The target is the transcriptional regulator MntR from Alphaproteobacteria.

Target sequence: MRKPAAERPLPPADDHAARFARQREADRSATAEDYVELIADLIREENEARAVDLARRMGVSQATVNATIGRLQRDGLVETKPYRGLFLTEAGQAMATAAKTRHDLVVRFLIAVGLDPETAEEDAEGLEHHASDKALAAFARFLETRSSGGE

Starting minibinder sequence: GKLTKKEQKRFIQMLIEGAIANFDAHELRERGEITEEEFRSMLDVVEAMLESAVEFLRRAEAAN

Computed backbone of the complex, before any changes:
């Protein structure tokens, strides 16, 4: 039976819901990585991280930041301390470190393929959450082969 | 010149394909599954794929 492009059948409802659930979880994971990385950066550079600074730098409402921080606290990534702002747990710091390592890998790869450093930093922000572990390993391998070719 | 969301996805896909091709070529060589001549040929293709991705990026940034 021929199926016009505009009349593709729906998947079974449970399968369709599972697809949406996986996408929501991926989005939450990328958001968590961005938040813990920014918190780590703020603590390093400004000696404190506050929700208002997260809202300003991420370009989202205070309500959105507060909801996200609540989730990160439940996940054991972030904690708050009265009058001292936001802190990362050991797990939160490990996530932030991993995210920064991934970011730096993507930036180095983009520079190696010909982008100027400023463009590489900007484009890495758009790339890093979309690259699979295999893709990241492939980027790392490419950088190794470029170093070898330089002898 | 910022990339549109569609251009960003295309660029990412092109880079991933080239990087995976490079990874696969090196894995095959390390396992002894291809000759050095075959490996060199695969790397030529990888370089062409990555050059195409960079050219796409440069054109997209110039157009935006």
């Amino acid at each position: 039976m021929r199926k016009p492009a505009a009349e593709r059948p729906l998947p079974p409802a449970d399968d369709h819901a599972a697809r949406f659930a996986r996408q929501r979880e991926a989005d939450r994971s990328a958001t968590a990585e961005d938040y813990v990385e920014l918190i780590a950066d703020l603590i390093r550079e400004e000696n404190e991280a506050r929700a208002v600074d997260l809202a300003r730098r991420m370009g989202v409402s205070q309500a959105t930041v507060n909801a996200t921080i609540g989730r990160l606290q439940r996940d054991g990534l972030v904690e708050t301390k009265p009058y001292r702002g936001l802190f990362l747990t050991e797990a939160g710091q490990a996530m932030a470190t991993a995210a920064k390592t991934r970011h730096d890998l993507v930036v180095r790869f983009l520079i190696a393929v010909g982008l100027d450093p400023e463009t590489a930093e900007e484009d890495a922000e758009g790339l890093e959450h979309h690259a699979s572990d295999k893709a990241l390993a492939a980027f790392a391998r490419f950088l190794e082969t470029r170093s070898s070719g330089g002898e | 010149g910022k990339l549109t969301k569609k251009e960003q996805k295309r660029f990412i896909q092109m880079l991933i394909e080239g990087a995976i091709a490079n990874f696969d070529a090196h894995e095959l060589r390390e396992r002894g599954e291809i000759t050095e001549e075959e490996f060199r040929s695969m790397l030529d293709v990888v370089e062409a794929m990555l050059e195409s991705a960079v050219e796409f990026l440069r054109r997209a940034e110039a157009a935006n």

Every structure and binding outcome here is a computed prediction, and none has been measured.

The first mutant carries Glu47→Asp, in the binder's second helix. The starting design cannot be placed reliably on the target, so Glu47 has no assignable partner. With this edit, the modelled complex appears far more stable, and the mutant becomes the current lead. Asp47 forms a salt bridge with target Arg146, and the shorter side chain probably positions the same charge better.

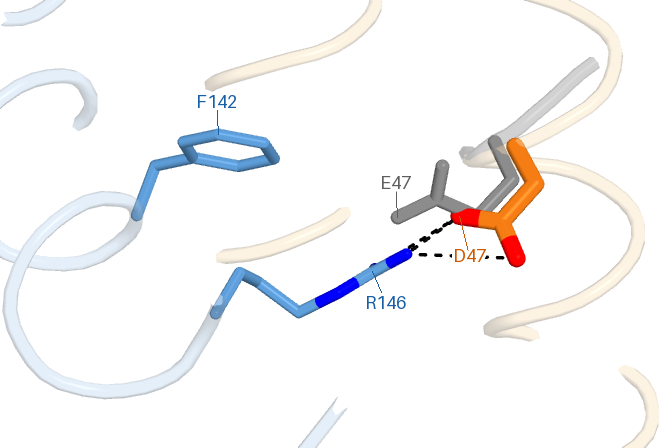
Glu47→Asp near target Phe142 and Arg146, with the old side chain gray, the new one orange and target residues blue. Throughout, dashed lines are the polar contacts of just the one model drawn; the text follows the consensus of the predictions, so the two can differ.

Asn22→Tyr + His26→Thr + Leu50→Trp spans both binder helices. Asn22 and Leu50 lie against target Phe142, Asn22 also hydrogen-bonds to target Thr145 and Arg146, and His26 meets target Arg141 and Thr145. The takeaway is that predicted binding deteriorates sharply, so the lead stands. No reliable placement emerges, perhaps because two large rings crowd target Phe142.

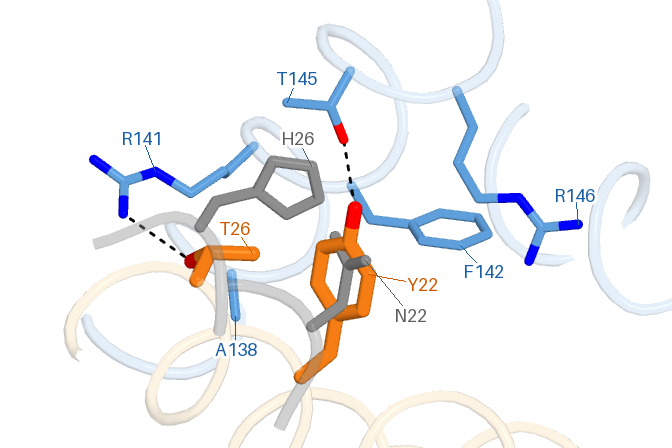
Asn22→Tyr and His26→Thr near target Arg141, Phe142, Thr145 and Arg146.

In Gln8→Tyr + Glu30→Trp + Leu50→Gly, the original glutamine grazes target Asp123 and Gly126, the glutamate pairs with target Arg141, and the leucine covers target Phe142. Its predicted binding is judged far worse than the current lead's. The binder finds no convincing position. Removing both a salt bridge and a hydrophobic contact could explain this, though no edit is isolated.

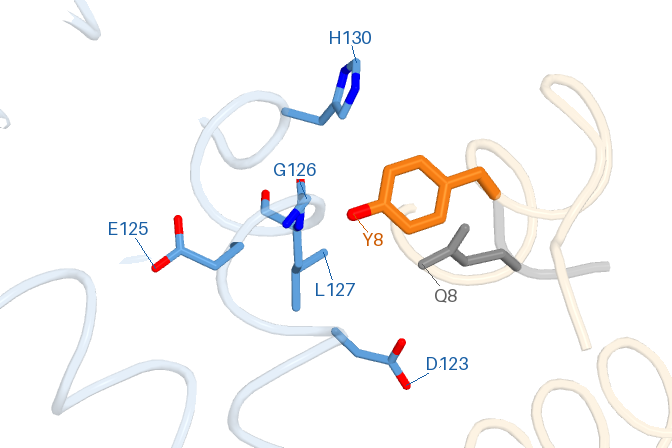
Gln8→Tyr near target Asp123, Gly126, Leu127 and His130.

Glu30→Arg reverses a first-helix charge that pairs with target Arg141. On this target, the prediction is a probable impairment. Arg30 has no steady partner, and contacts shift along the helix: binder Lys9 gains target His130, for example, while binder Phe11 loses target Leu115. Repulsion between the arginines is a likely cause.

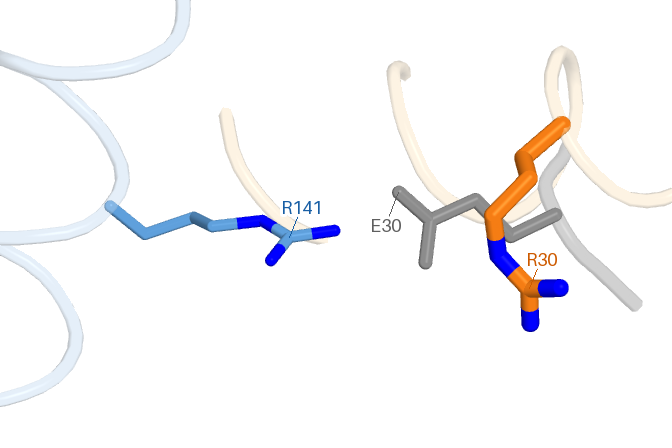
Glu30→Arg beside target Arg141.

Ile12→Ser shrinks a first-helix residue that rests on target Leu127. The expected effect on affinity is beneficial, and this mutant becomes the current lead. Ser12 only brushes target Gly126, Leu127 and His130, while binder Phe11 gains target Leu110, suggesting that less bulk lets the helix settle. Binder Glu61 now lies near the like-charged target Asp123.

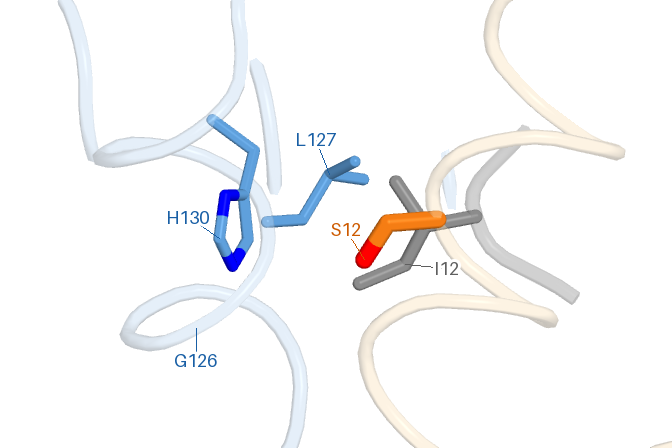
Ile12→Ser near target Gly126, Leu127 and His130.

Ile20→Phe + His26→Tyr + Glu61→Lys changes that second-helix glutamate, along with first-helix residues touching target Lys134 and Thr145, respectively. Against the current lead, this mutant is predicted to bind tighter, and all three edits carry forward. Phe20 covers target Lys134, Ala135 and Ala138, Tyr26 keeps target Thr145, and Lys61 forms salt bridges with target Glu122 and Asp123. Turning repulsion into attraction plausibly helps, as may the broader packing, but their shares cannot be separated.

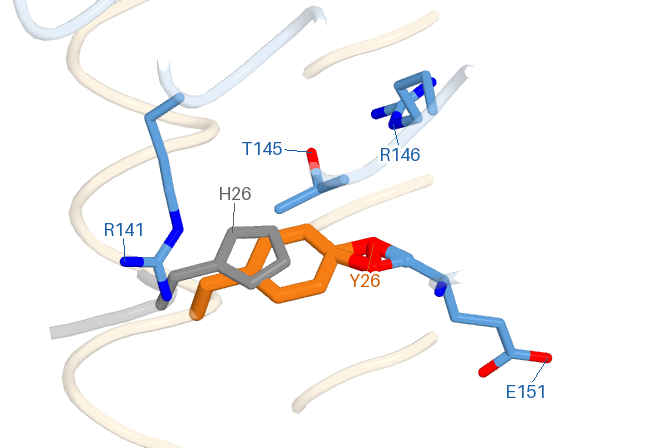
His26→Tyr near target Arg141, Thr145 and Arg146.

Gln8→Val + Leu43→Tyr + Lys61→Leu alters residues that, in order, rest on target Gly126, graze target Arg146 and pair with target Glu122 and Asp123. Carrying these edits, the modelled complex appears far less stable than the current lead's. Val8 keeps its contact and Tyr43 lies against target Arg146 and Glu151, but Leu61 merely skims target Thr119. Binder Leu15 and Ile16 lose target Leu127, which may compound the loss of the salt bridges.

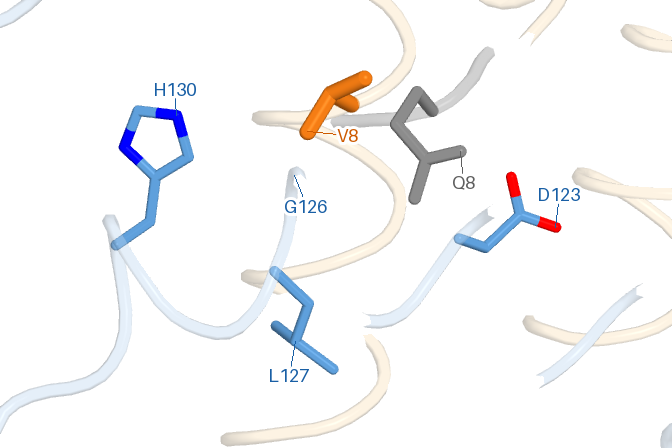
Gln8→Val near target Asp123, Gly126, Leu127 and His130.

Ser12→Tyr + Ala19→Tyr + Asn22→Gln enlarges three first-helix residues. Ser12 touches target His130, Ala19 nestles among target Phe109, Ala138 and Phe139, and Asn22 engages target Phe142, Thr145 and Arg146. In short, computed binding deteriorates greatly. No dependable arrangement remains. Tyrosine probably cannot fit the space around Ala19, although the other edits may contribute.

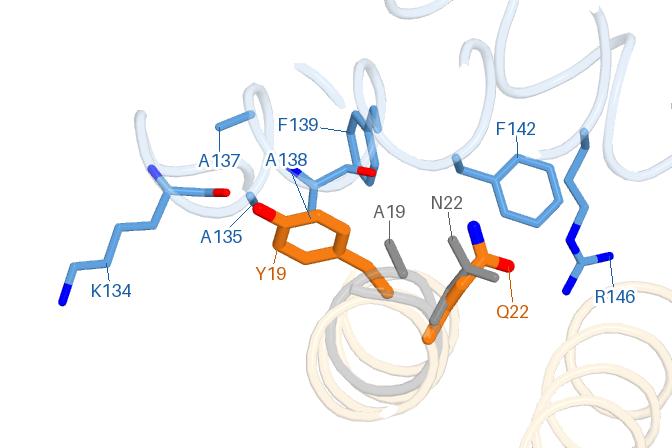
Ala19→Tyr and Asn22→Gln laid onto the earlier design's pose, near target Ala138, Phe139, Phe142 and Arg146.

Gln8→Ile + Glu27→Gln + Leu50→Tyr replaces a contact with target Gly126, a salt bridge to target Arg141, and a leucine against target Val113 and Phe142. Compared with the current lead, its modelled binding is judged far worse. Ile8 and Tyr50 reach more of the target, but Gln27 has no lasting partner, and binder Leu15 and Ile16 leave target Leu127. The added contacts seem a poor exchange for the lost ones.

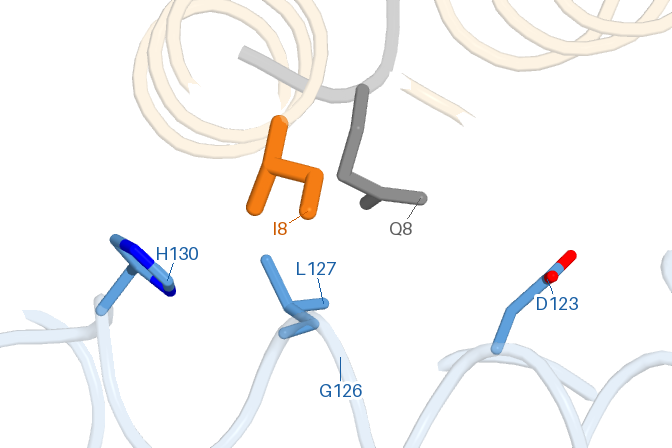
Gln8→Ile near target Asp123, Gly126, Leu127 and His130.

Tyr26→Phe removes the hydroxyl from a first-helix ring lying on target Thr145. The prediction is a probable wash, and the lead is unchanged. Phe26 makes the same contact, so the hydroxyl appears dispensable.

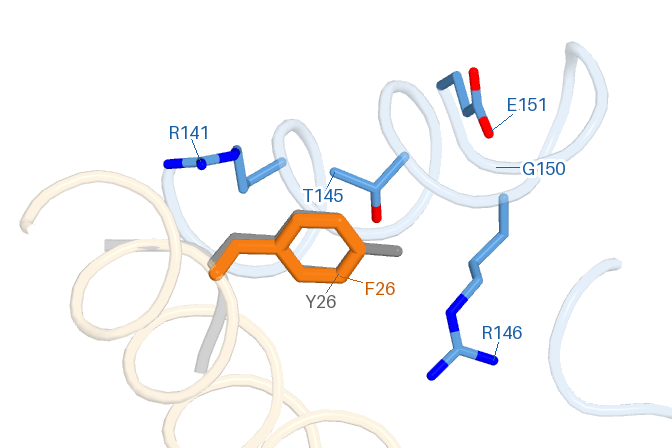
Tyr26→Phe near target Arg141, Thr145 and Arg146.

Phe20→Tyr adds a hydroxyl to the ring covering target Lys134, Ala135 and Ala138. No real effect on affinity is expected, and Phe20 stays. Tyr20 covers the same patch, suggesting that either ring serves, although binder Ile16 loses target Ala131.

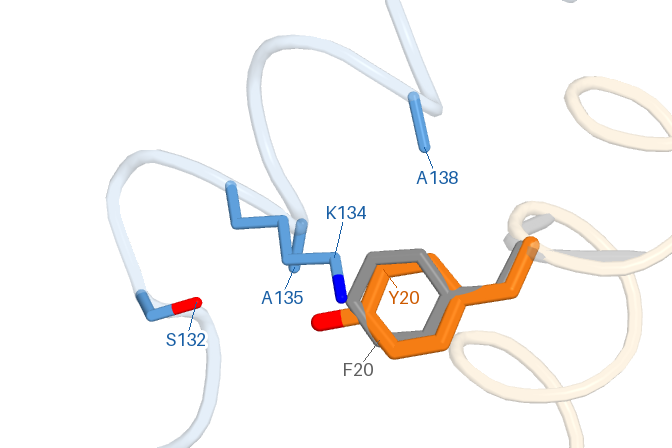
Phe20→Tyr near target Lys134, Ala135 and Ala138.

Tyr26→Leu puts an aliphatic side chain in place of the ring on target Thr145. Mutant and current lead are predicted to bind about equally, so Tyr26 stays. Leu26 touches target Arg141 and Thr145, perhaps offsetting the loss of binder Ala19's contact with target Phe109 and binder Asn22's hydrogen bond to target Thr145.

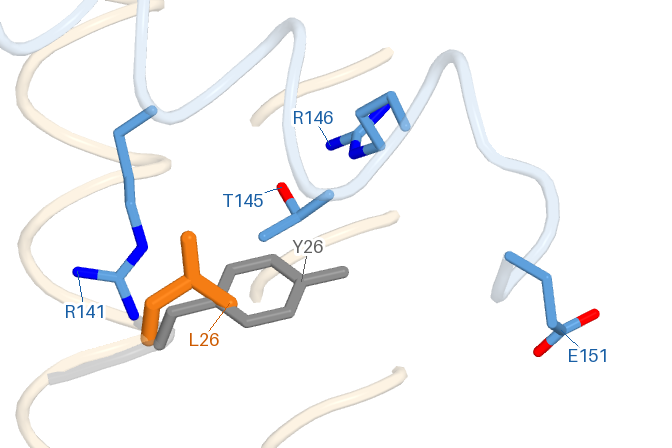
Tyr26→Leu near target Arg141, Thr145 and Arg146.

Arg29→Glu + Phe39→Leu + Leu43→Met changes two residues without steady target contacts and a second-helix leucine that brushes target Arg146. With these edits, the modelled complex appears about as stable as the current lead's, and none is kept. Met43 lies more fully against that arginine, while Glu29 and Leu39 remain unengaged, so these positions seem peripheral.

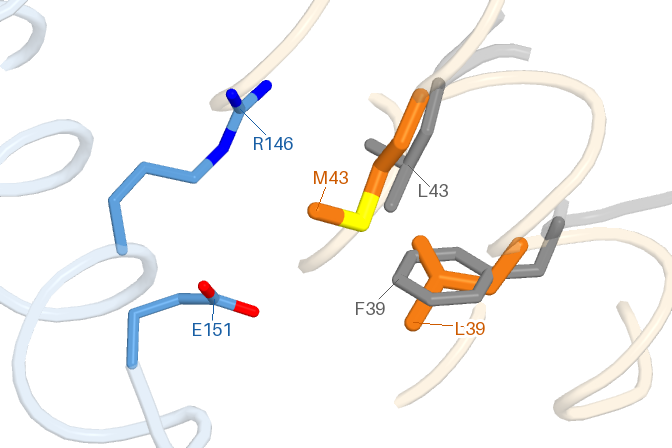
Leu43→Met and Phe39→Leu, shown with target Arg146 and Glu151.

In Tyr26→Ala + Arg40→Glu + Val54→Phe, the original tyrosine meets target Thr145, the arginine has no regular target partner, and the second-helix valine sits against target Val113 and Leu115. The upshot is that predicted binding deteriorates. Ala26 touches target Arg141 and makes a backbone hydrogen bond to it, and Phe54 keeps valine's partners. Binder Gln8, Lys9 and Phe11 all lose contacts, possibly because the larger ring displaces that end of the binder.

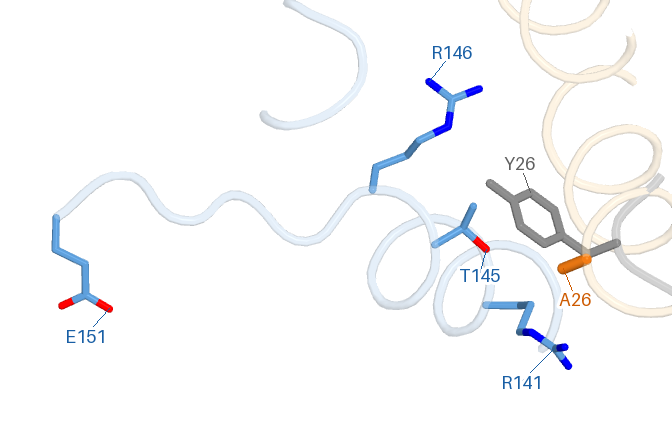
Tyr26→Ala near target Arg141, Thr145 and Arg146.

Glu27→Lys + Phe39→Met + Asp47→Glu alters the salt bridges from Glu27 to target Arg141 and from Asp47 to target Arg146, plus the unengaged Phe39. On this target, a severe impairment is predicted. The binder can no longer be placed with confidence. Restoring Glu47 is a strong suspect given the first mutant, and Lys27 may also repel target Arg141.

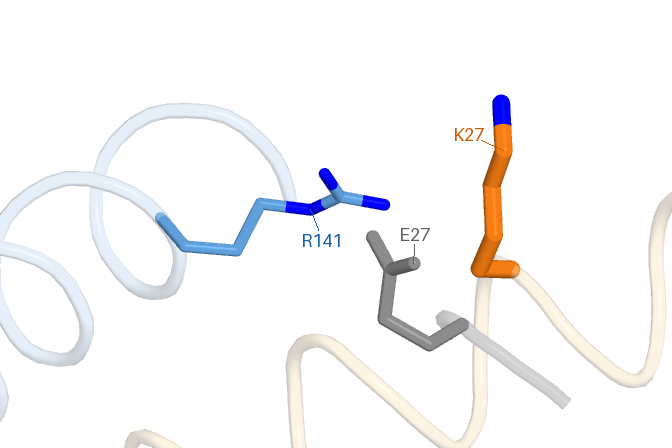
Glu27→Lys laid onto the earlier design's pose, beside target Arg141.

Val46→Gln changes a second-helix residue in only glancing contact with target Arg146. The expected effect on affinity is strongly detrimental. No trustworthy placement results, which so slight a contact does not explain. Valine may instead support the packing between the binder's own helices.

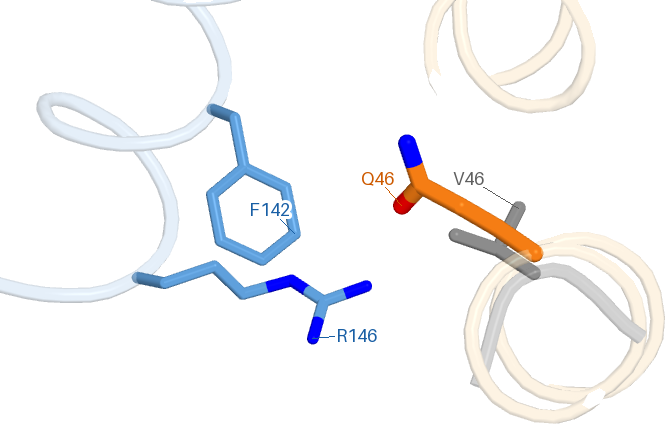
Val46→Gln laid onto the earlier design's pose, near target Phe142 and Arg146.

Ser12→Val puts a branched, nonpolar side chain where serine touches target His130. Set against the current lead, the mutant is predicted to bind more weakly. Val12 contacts target Leu127, while binder Ile16 loses target Leu127 and Ala131, and binder Lys9 loses target His130. Like isoleucine, valine here seems to keep its neighbors from seating well.

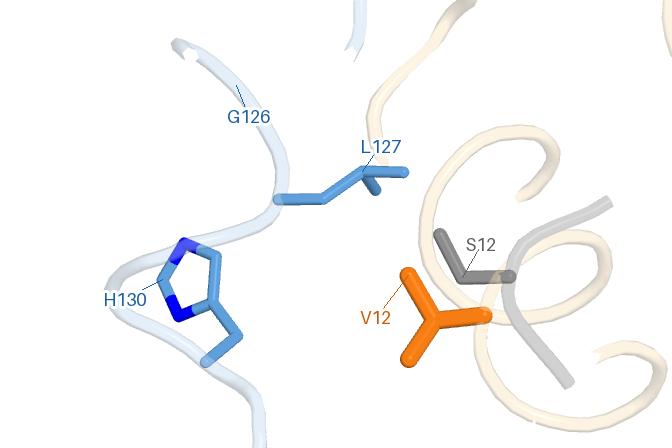
Ser12→Val near target Gly126, Leu127 and His130.

Leu15→Lys replaces a first-helix leucine lying against target Phe109 and Leu127. Carrying this edit, the computed complex appears far less stable than the current lead's. It has no well-defined binding arrangement, probably because burying a charge in this hydrophobic patch is costly.

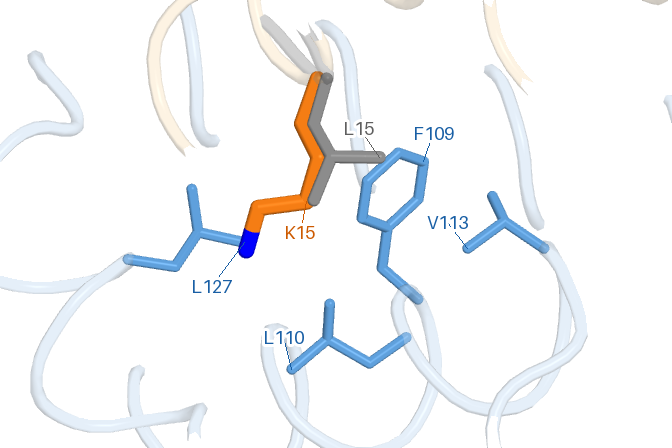
Leu15→Lys laid onto the earlier design's pose, near target Phe109, Leu110, Val113 and Leu127.

Tyr26→Ile exchanges the ring on target Thr145 for a branched side chain. The takeaway is that predicted binding holds steady, and the edit is not kept. Ile26 touches target Arg141 and Thr145, while binder Ile16, Ala19 and Asn22 give up some contact. The position appears to accept various sizeable hydrophobic residues.

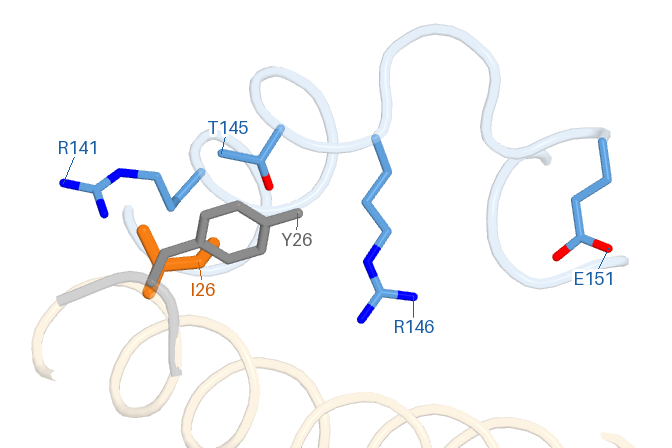
Tyr26→Ile near target Arg141, Thr145 and Arg146.

The best design overall carries Ile12→Ser + Ile20→Phe + His26→Tyr + Glu47→Asp + Glu61→Lys. It has a confidently modelled interface and is predicted to bind far better than the start.

Final sequence: GKLTKKEQKRFSQMLIEGAFANFDAYELRERGEITEEEFRSMLDVVDAMLESAVEFLRRAKAAN

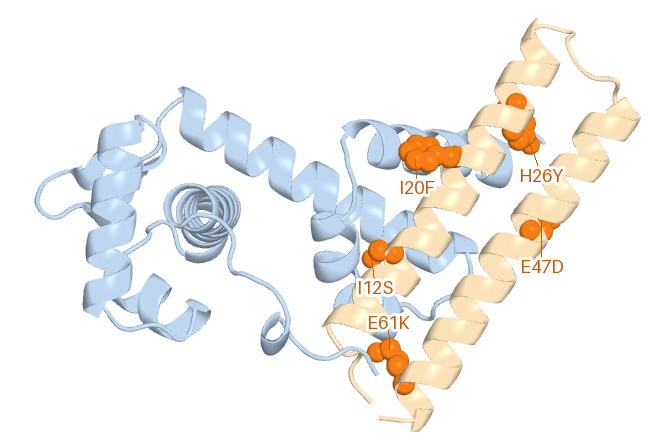
The final complex, with the target pale blue, the binder pale orange and side chains that differ from the start as orange spheres.

The predictions favor a hydrophobic center flanked by complementary charges. On the binder's first helix, Phe11, Leu15, Ile16 and a small Ala19 cover target Phe109, Leu110, Leu127 and Phe139, while rings at binder positions 20 and 23 lie over target Ala138. On the second, Leu50, Val54 and Leu57 cover target Val113, Leu115 and Phe142. Around this center, the favored binder offers Glu27 and Glu30 to target Arg141, aspartate rather than glutamate at 47 to target Arg146, and Lys61 to target Glu122 and Asp123. Binder Asn22 adds hydrogen bonds to target Thr145 and Arg146.

Binder position 12 fares better with serine than with valine or isoleucine, position 20 accepts Phe or Tyr, and position 26 accepts Tyr, Phe, Leu or Ile. The predictions argue against lysine at 15, a positive charge facing target Arg141 and glutamine in place of binder Val46. Large rings at binder positions 19, 22, 50 and 54 also look risky, though that evidence comes only from combined edits.